A tyrosine on one of the target's helices lies at the heart of this binding site, its ring meeting side chains from the binder's second and third helices. The target is a bacterial GIY-YIG domain-containing protein, and its partner is an 89-residue minibinder.

Target sequence: MTQDRKAAIAAYKERKATPGIYLIRCTASGEAWVGSAPDLATIQNRHWFSLRQGGHTQPSLQKAWARHGEATFRFEIVETFAEPDSAPASHSALRDRVRHWADQHGAKPI

Starting binder: MMTLKELAKNEEVKELFSDIAFKVIYSVSKAMGDKPTDEEIIDLMNIARDILAKFTKHRKIPLTDEQLQELVKIFFLEQLEEIFGKLNQ

A model of the two together, with the target as the first chain:
Amino acid sequence: MTQDRKAAIAAYKERKATPGIYLIRCTASGEAWVGSAPDLATIQNRHWFSLRQGGHTQPSLQKAWARHGEATFRFEIVETFAEPDSAPASHSALRDRVRHWADQHGAKPI
Amino acid sequence: MMTLKELAKNEEVKELFSDIAFKVIYSVSKAMGDKPTDEEIIDLMNIARDILAKFTKHRKIPLTDEQLQELVKIFFLEQLEEIFGKLNQ
């Protein structure tokens, strides 16, 4: 037990974060949302966790989820920053990148 | 230059620290199949701190080591509560 749990913690330290920009799409309504994440591998889990609980902070996304249901939602990666230094270095530059992709898809920023 | 209270309310800090805290807690808890113990929470906070040190340096968010540690604690405990509910209950 304790050794298996220590192994899980140690294995997590070996994982590398893959930062980037993603899109959430509702296939029923055509609505879409774009956000950025420090690690694309887990950000879908965070959104789905919040949406399932009814506590997502983006009101239009939570409303669409409640109306159309989880089965109509897709998660897509739109840009991956292969290295930390290839990601935008400032918060405003990152927000501009998100807005660029949101405009490209007729989507709302998260 | 910013106080801890100002940093904890800053949208960039909140988003980054909450995202990384959730990532660490959720991923490790799922691999364990159970919620972390108090001792394991210390280990997970240290992992989150190390990750956040790299991201805050890259994003040029000026934090002292003490501020980094305190912000990690604030957001890590917040995300623990969101995932598992009140820990002292």

That tyrosine is Tyr12. Around it the target offers Arg5 and Ile9 on the same helix, Pro38 in a loop, and a helical patch formed by Asn45, Arg46 and Phe49. All structures and binding changes described here are computed predictions, not experimental observations. Every edit is in the binder, and each mutant is compared with the parent sequence, meaning the best design so far.

## Histidine 58 to asparagine

With p.His58Asn, in helix 3, predicted affinity falls. The histidine rests against target Pro84 and hydrogen-bonds to its backbone. Asparagine can also donate a hydrogen bond, but may be too short to reach. The mutant cannot be placed reliably on the target, so this remains an inference, and His58 stays.

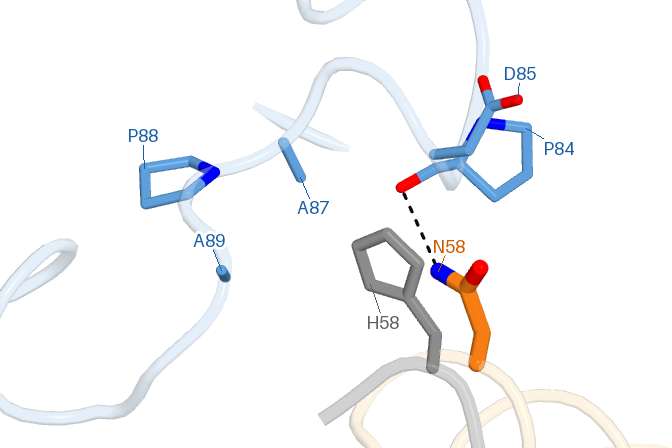
The p.His58Asn edit, with the old side chain in gray, the new one in orange, and target residues including Pro84, Asp85 and Ala87 in blue. These views use one predicted model apiece and draw its polar contacts as dashes; the text follows the consensus of the predictions, so the two can differ.

## Methionine 32 to isoleucine

The helix 2 edit p.Met32Ile brings a large predicted gain. Methionine touches target Arg5 and Ile9, whereas isoleucine keeps only Arg5. A shorter, less flexible side chain might suit this particular sequence, but the contacts do not explain the gain. This mutant becomes the parent sequence.

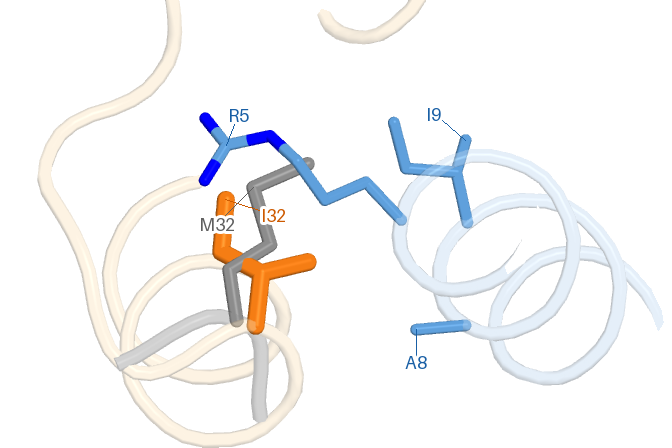
The p.Met32Ile edit beside target Arg5, Ala8 and Ile9.

## Serine 18 to tryptophan

Predicted affinity is lower for p.Ser18Trp. This helix 2 serine only grazes target Arg46, and tryptophan does no more. An indole can stack against arginine, but here it seems to add bulk without finding a partner. Serine is retained.

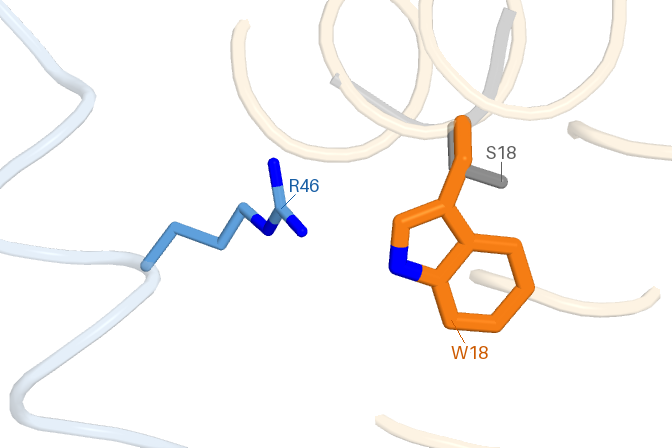
The p.Ser18Trp edit with target Arg46.

## Phenylalanine 22 to glutamine

For p.Phe22Gln, also in helix 2, predicted affinity falls sharply. The phenyl ring lies against target Asn45, Arg46 and Phe49, where an aromatic neighbour and a long arginine side chain suit a flat, nonpolar group. Glutamine probably cannot replace that surface, although the mutant's binding geometry is uncertain. Phe22 remains.

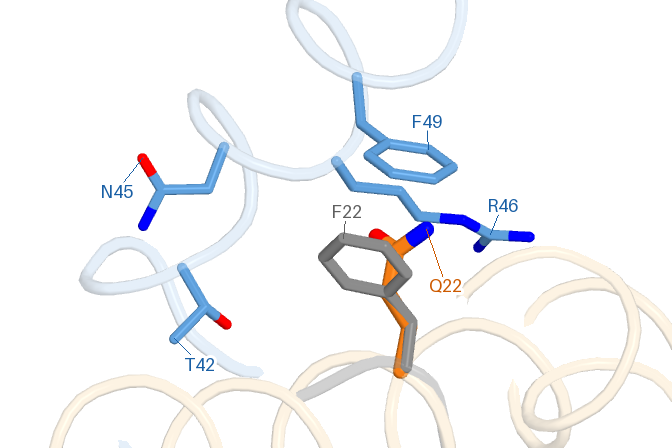
The p.Phe22Gln mutant laid onto the parent's pose, with target Thr42, Asn45, Arg46 and Phe49.

## Lysine 35 to isoleucine

A large predicted loss follows p.Lys35Ile, in the loop between helices 2 and 3. Both residues make a backbone hydrogen bond to target Arg5, so the contacts leave the loss unexplained. Perhaps a branched, hydrophobic residue suits this loop poorly. The parent sequence keeps lysine.

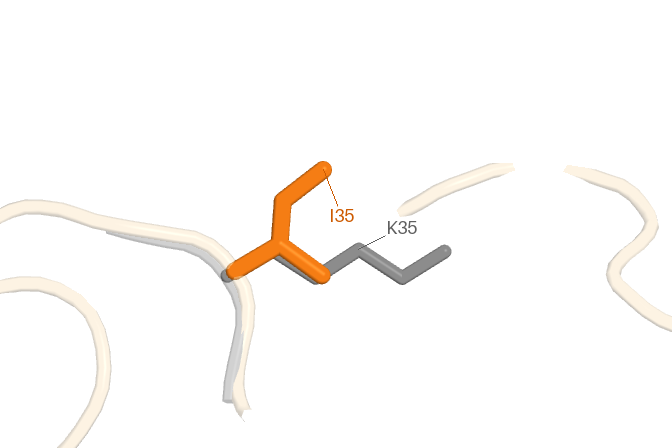
The p.Lys35Ile edit, with no target residue near enough to draw.

## Isoleucine 32 to tryptophan

With p.Ile32Trp, predicted affinity is much lower. Tryptophan reaches target Ile9 as well as Arg5, but binder Lys35 loses its backbone hydrogen bond to Arg5, and binder Ile83 parts from target Phe49. The bulky ring plausibly shifts the whole binder, buying a local contact at the expense of others. Ile32 is kept.

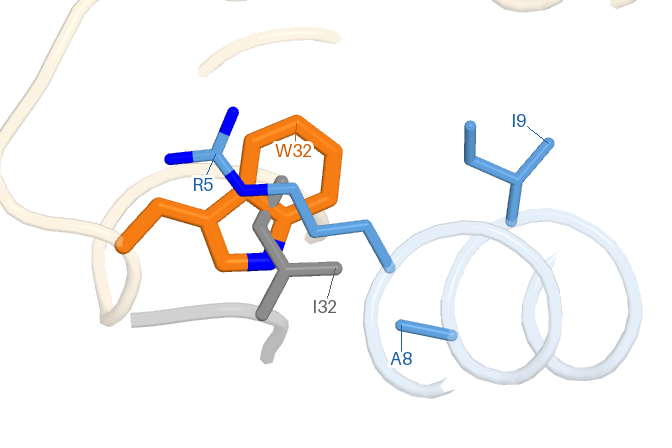
The p.Ile32Trp edit near target Arg5, Ala8 and Ile9, with the old binder laid onto the new pose.

## Isoleucine 20 to tyrosine

Predicted affinity falls steeply with p.Ile20Tyr in helix 2. Isoleucine meets the nonpolar ring of target Pro38, a natural match for an aliphatic side chain. Tyrosine is longer and has a polar tip, so it may not fit the space, though no dependable model of the complex is available to confirm this. The edit is dropped.

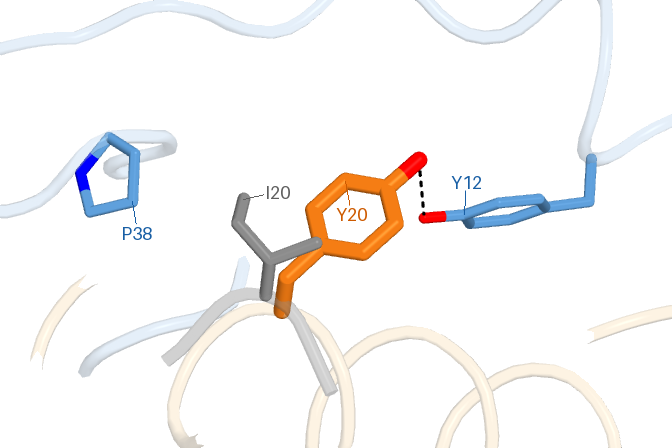
The p.Ile20Tyr edit with target Tyr12 and Pro38.

## Lysine 23 to asparagine

With p.Lys23Asn, in helix 2, predicted affinity rises. Lysine lies along target Tyr12, Asp39 and Thr42, forming a hydrogen bond to Tyr12 and a salt bridge with Asp39. Asparagine touches only Thr42, to which it hydrogen-bonds. Giving up a salt bridge can pay: confining a long, charged side chain and stripping away its water may cost more than the pairing returns. Asn23 joins Ile32 in the parent sequence.

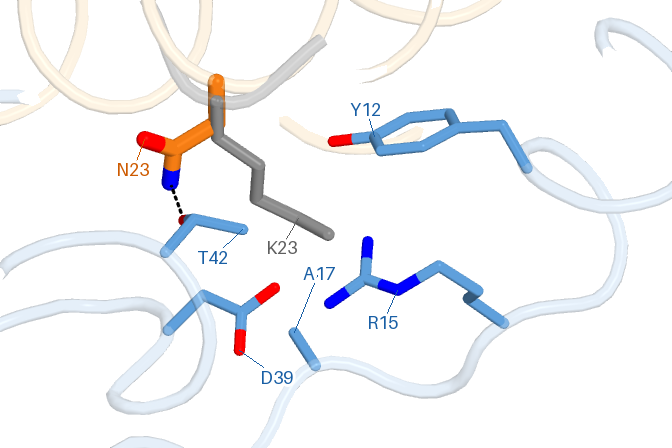
The p.Lys23Asn edit among target Tyr12, Arg15, Asp39 and Thr42.

## Isoleucine 51 to glutamine

The helix 3 edit p.Ile51Gln leaves predicted affinity about the same. Either side chain merely brushes target Tyr12, which may be why a polar replacement is tolerated. Binder Val24 gains a backbone hydrogen bond to Tyr12 without evident benefit, and the edit is not carried forward.

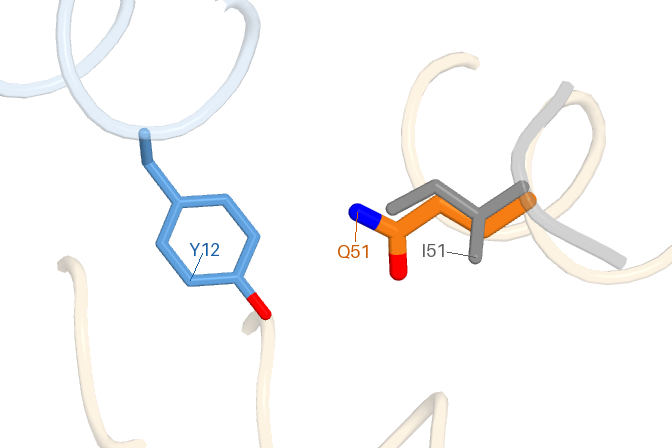
The p.Ile51Gln edit with target Tyr12.

## Serine 27 to aspartate

There is a predicted loss for p.Ser27Asp in helix 2. Serine sits against target Tyr12, and aspartate keeps that contact while reaching target Thr42 too. The likely cost is a partly buried carboxylate beside an aromatic ring, with no salt bridge to compensate. Ser27 stays.

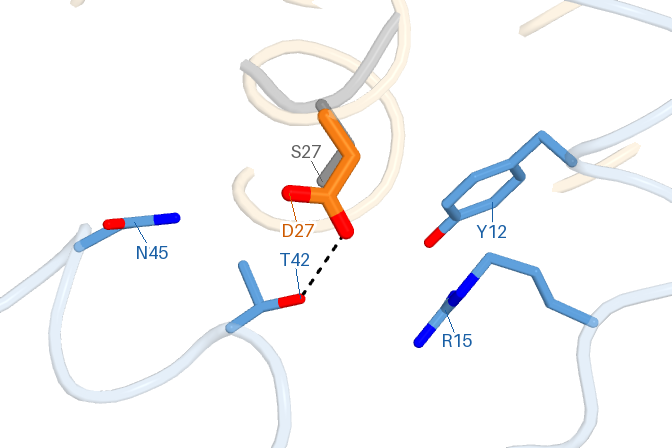
The p.Ser27Asp edit with target Tyr12, Arg15, Thr42 and Asn45.

## Isoleucine 47 to threonine

Predicted affinity is far lower with p.Ile47Thr. From helix 3, isoleucine contacts target Tyr12 and Lys13, while the smaller, more polar threonine makes no lasting contact. Binder Leu44 also loses target Ile9, and binder Phe55 loses target Ala17. This suggests that Ile47, which is retained, helps seat much of its helix.

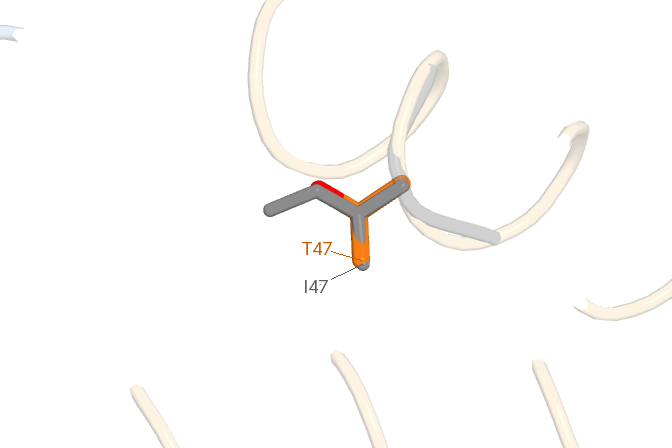
The p.Ile47Thr edit, with the old binder laid onto the new pose and no target residue close enough to draw.

## Valine 28 to methionine

The helix 2 edit p.Val28Met produces a large predicted loss. Valine touches target Tyr12, and methionine extends to Ala8 and Ile9 on the same target helix. Touching more residues need not mean fitting better, and the longer chain may crowd a space that valine already fills. The parent sequence is unchanged.

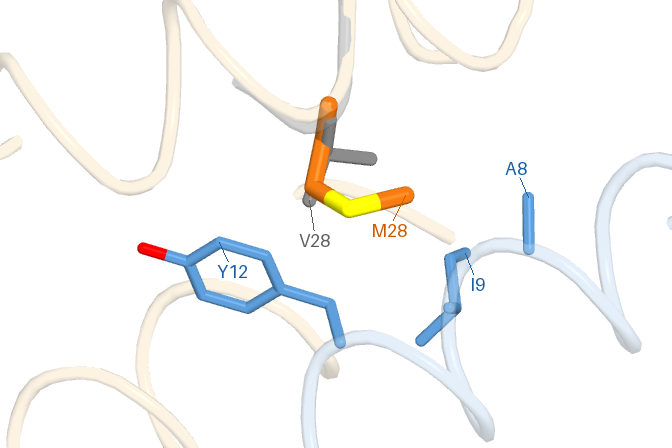
The p.Val28Met edit beside target Ala8, Ile9 and Tyr12.

## Aspartate 19 to glutamate

Predicted affinity holds roughly steady with p.Asp19Glu in helix 2. Both acids contact target Pro38 and form a salt bridge with target Arg46. Glutamate adds packing against the target's Ala37, Ile43 and Arg46, apparently to no net advantage. Either length seems to serve the charge pair, and aspartate is kept.

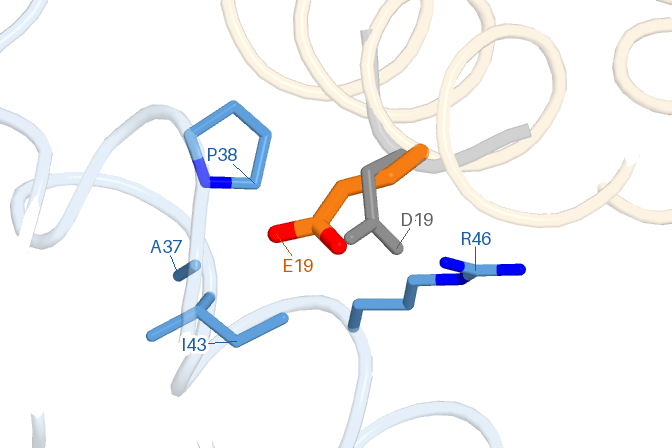
The p.Asp19Glu edit among target Ala37, Pro38, Ile43 and Arg46.

## Leucine 44 to arginine

With p.Leu44Arg, in helix 3, predicted affinity falls a long way. Leucine makes a hydrophobic contact with target Ile9, but arginine finds no stable partner. Target Arg5 also loses its salt bridge with binder Asp34 and its backbone hydrogen bond with binder Lys35. A positive charge here plausibly both spoils the nonpolar contact and repels Arg5. Leucine remains.

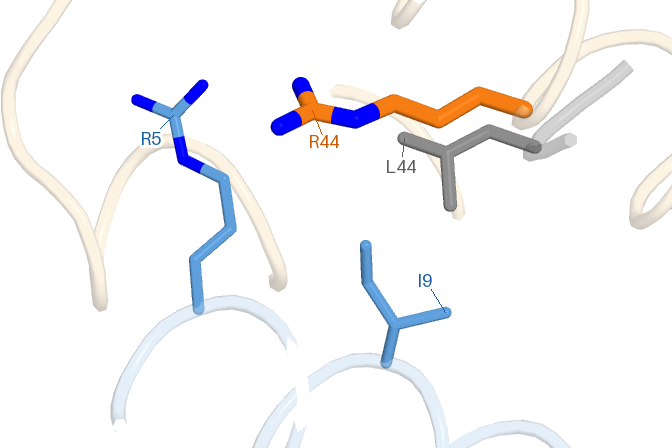
The p.Leu44Arg edit with target Arg5 and Ile9.

## Asparagine 23 to glycine

A predicted gain comes with p.Asn23Gly. Asparagine's contact and hydrogen bond with target Thr42 give way to a backbone hydrogen bond to target Tyr12. Glycine usually destabilizes a helix, yet predicted affinity rises from lysine to asparagine to glycine. A reasonable inference is that less bulk lets the tyrosine settle against the binder's main chain. Gly23 enters the parent sequence.

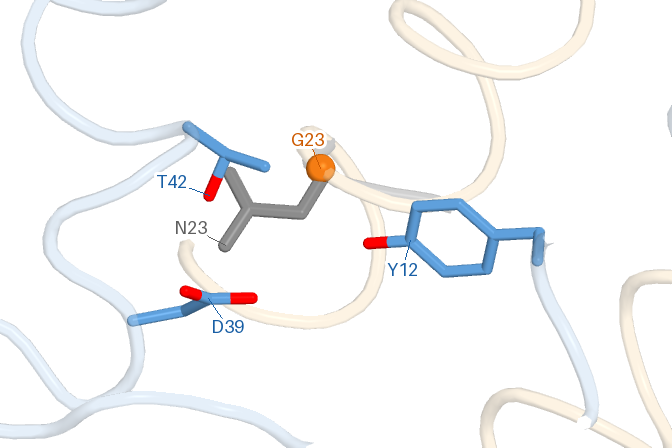
The p.Asn23Gly edit beside target Tyr12, Asp39 and Thr42.

## Isoleucine 32 to methionine

Restoring the original residue with p.Ile32Met leaves predicted affinity essentially unchanged. Both side chains touch target Arg5, and binder Val28 picks up a contact with target Ile9. Isoleucine's earlier advantage arose alongside binder Lys23 and is not evident with Gly23, so it may depend on the surrounding sequence. The parent sequence keeps Ile32.

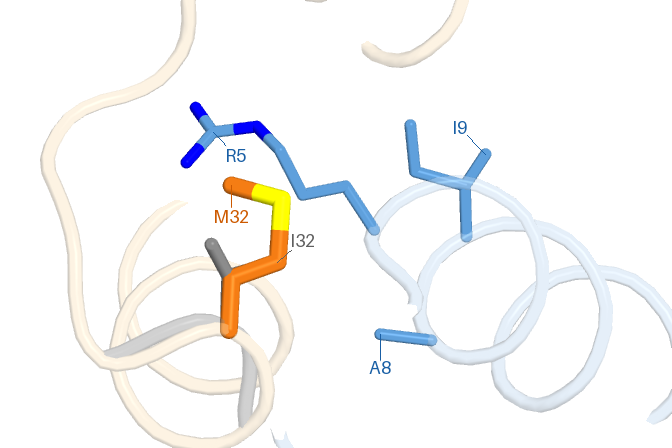
The p.Ile32Met edit beside target Arg5, Ala8 and Ile9.

## Proline 36 to aspartate

For the loop edit p.Pro36Asp, predicted affinity is much lower. Proline hardly reaches target Arg5, and although aspartate could in principle pair with that arginine, the mutant has no trustworthy placement on the target. Proline's rigidity may instead shape the loop that presents binder Asp34 and Lys35. The edit is set aside.

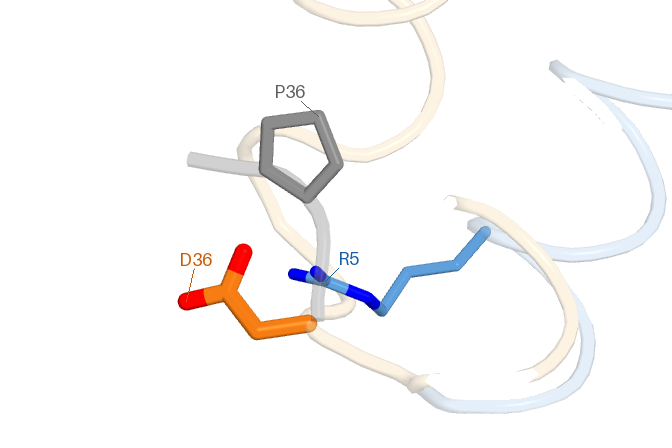
The p.Pro36Asp mutant laid onto the parent's pose, with target Arg5.

## What the target asks of a binder

The best design overall is p.Lys23Gly/p.Met32Ile, with far higher predicted affinity than the starting binder.

Final binder: MMTLKELAKNEEVKELFSDIAFGVIYSVSKAIGDKPTDEEIIDLMNIARDILAKFTKHRKIPLTDEQLQELVKIFFLEQLEEIFGKLNQ

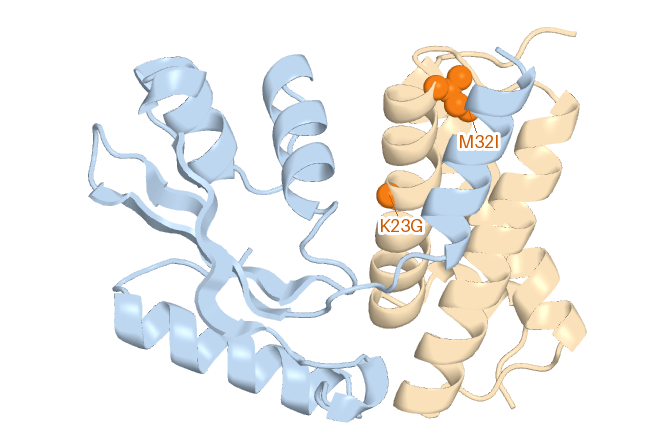
The final complex, with the target in pale blue, the binder in pale orange, and the edits p.Lys23Gly/p.Met32Ile marked by orange spheres.

Around target Tyr12, the predictions favor a close fit with little bulk from binder helix 2: glycine at 23, serine over aspartate at 27, and valine over methionine at 28. On helix 3 they favor hydrophobic Leu44 and Ile47, facing target Ile9, Tyr12 and Lys13. Near target Arg5, binder position 32 accepts isoleucine or, alongside Gly23, methionine, while tryptophan is disfavored. The adjoining binder loop does best keeping Lys35 and Pro36. Binder Asp34 and Glu40 pair with Arg5 in the model, though neither is tested by an edit.

Elsewhere, the predictions favor aliphatic Ile20 against target Pro38, aromatic Phe22 against target Asn45, Arg46 and Phe49, and His58 within hydrogen-bonding reach of the target backbone at Pro84. Either acid at binder position 19 can pair with target Arg46. The predictions argue against enlarging hydrophobic side chains that already fit, placing polar or charged groups at the main nonpolar contacts, and judging an edit by added contacts alone.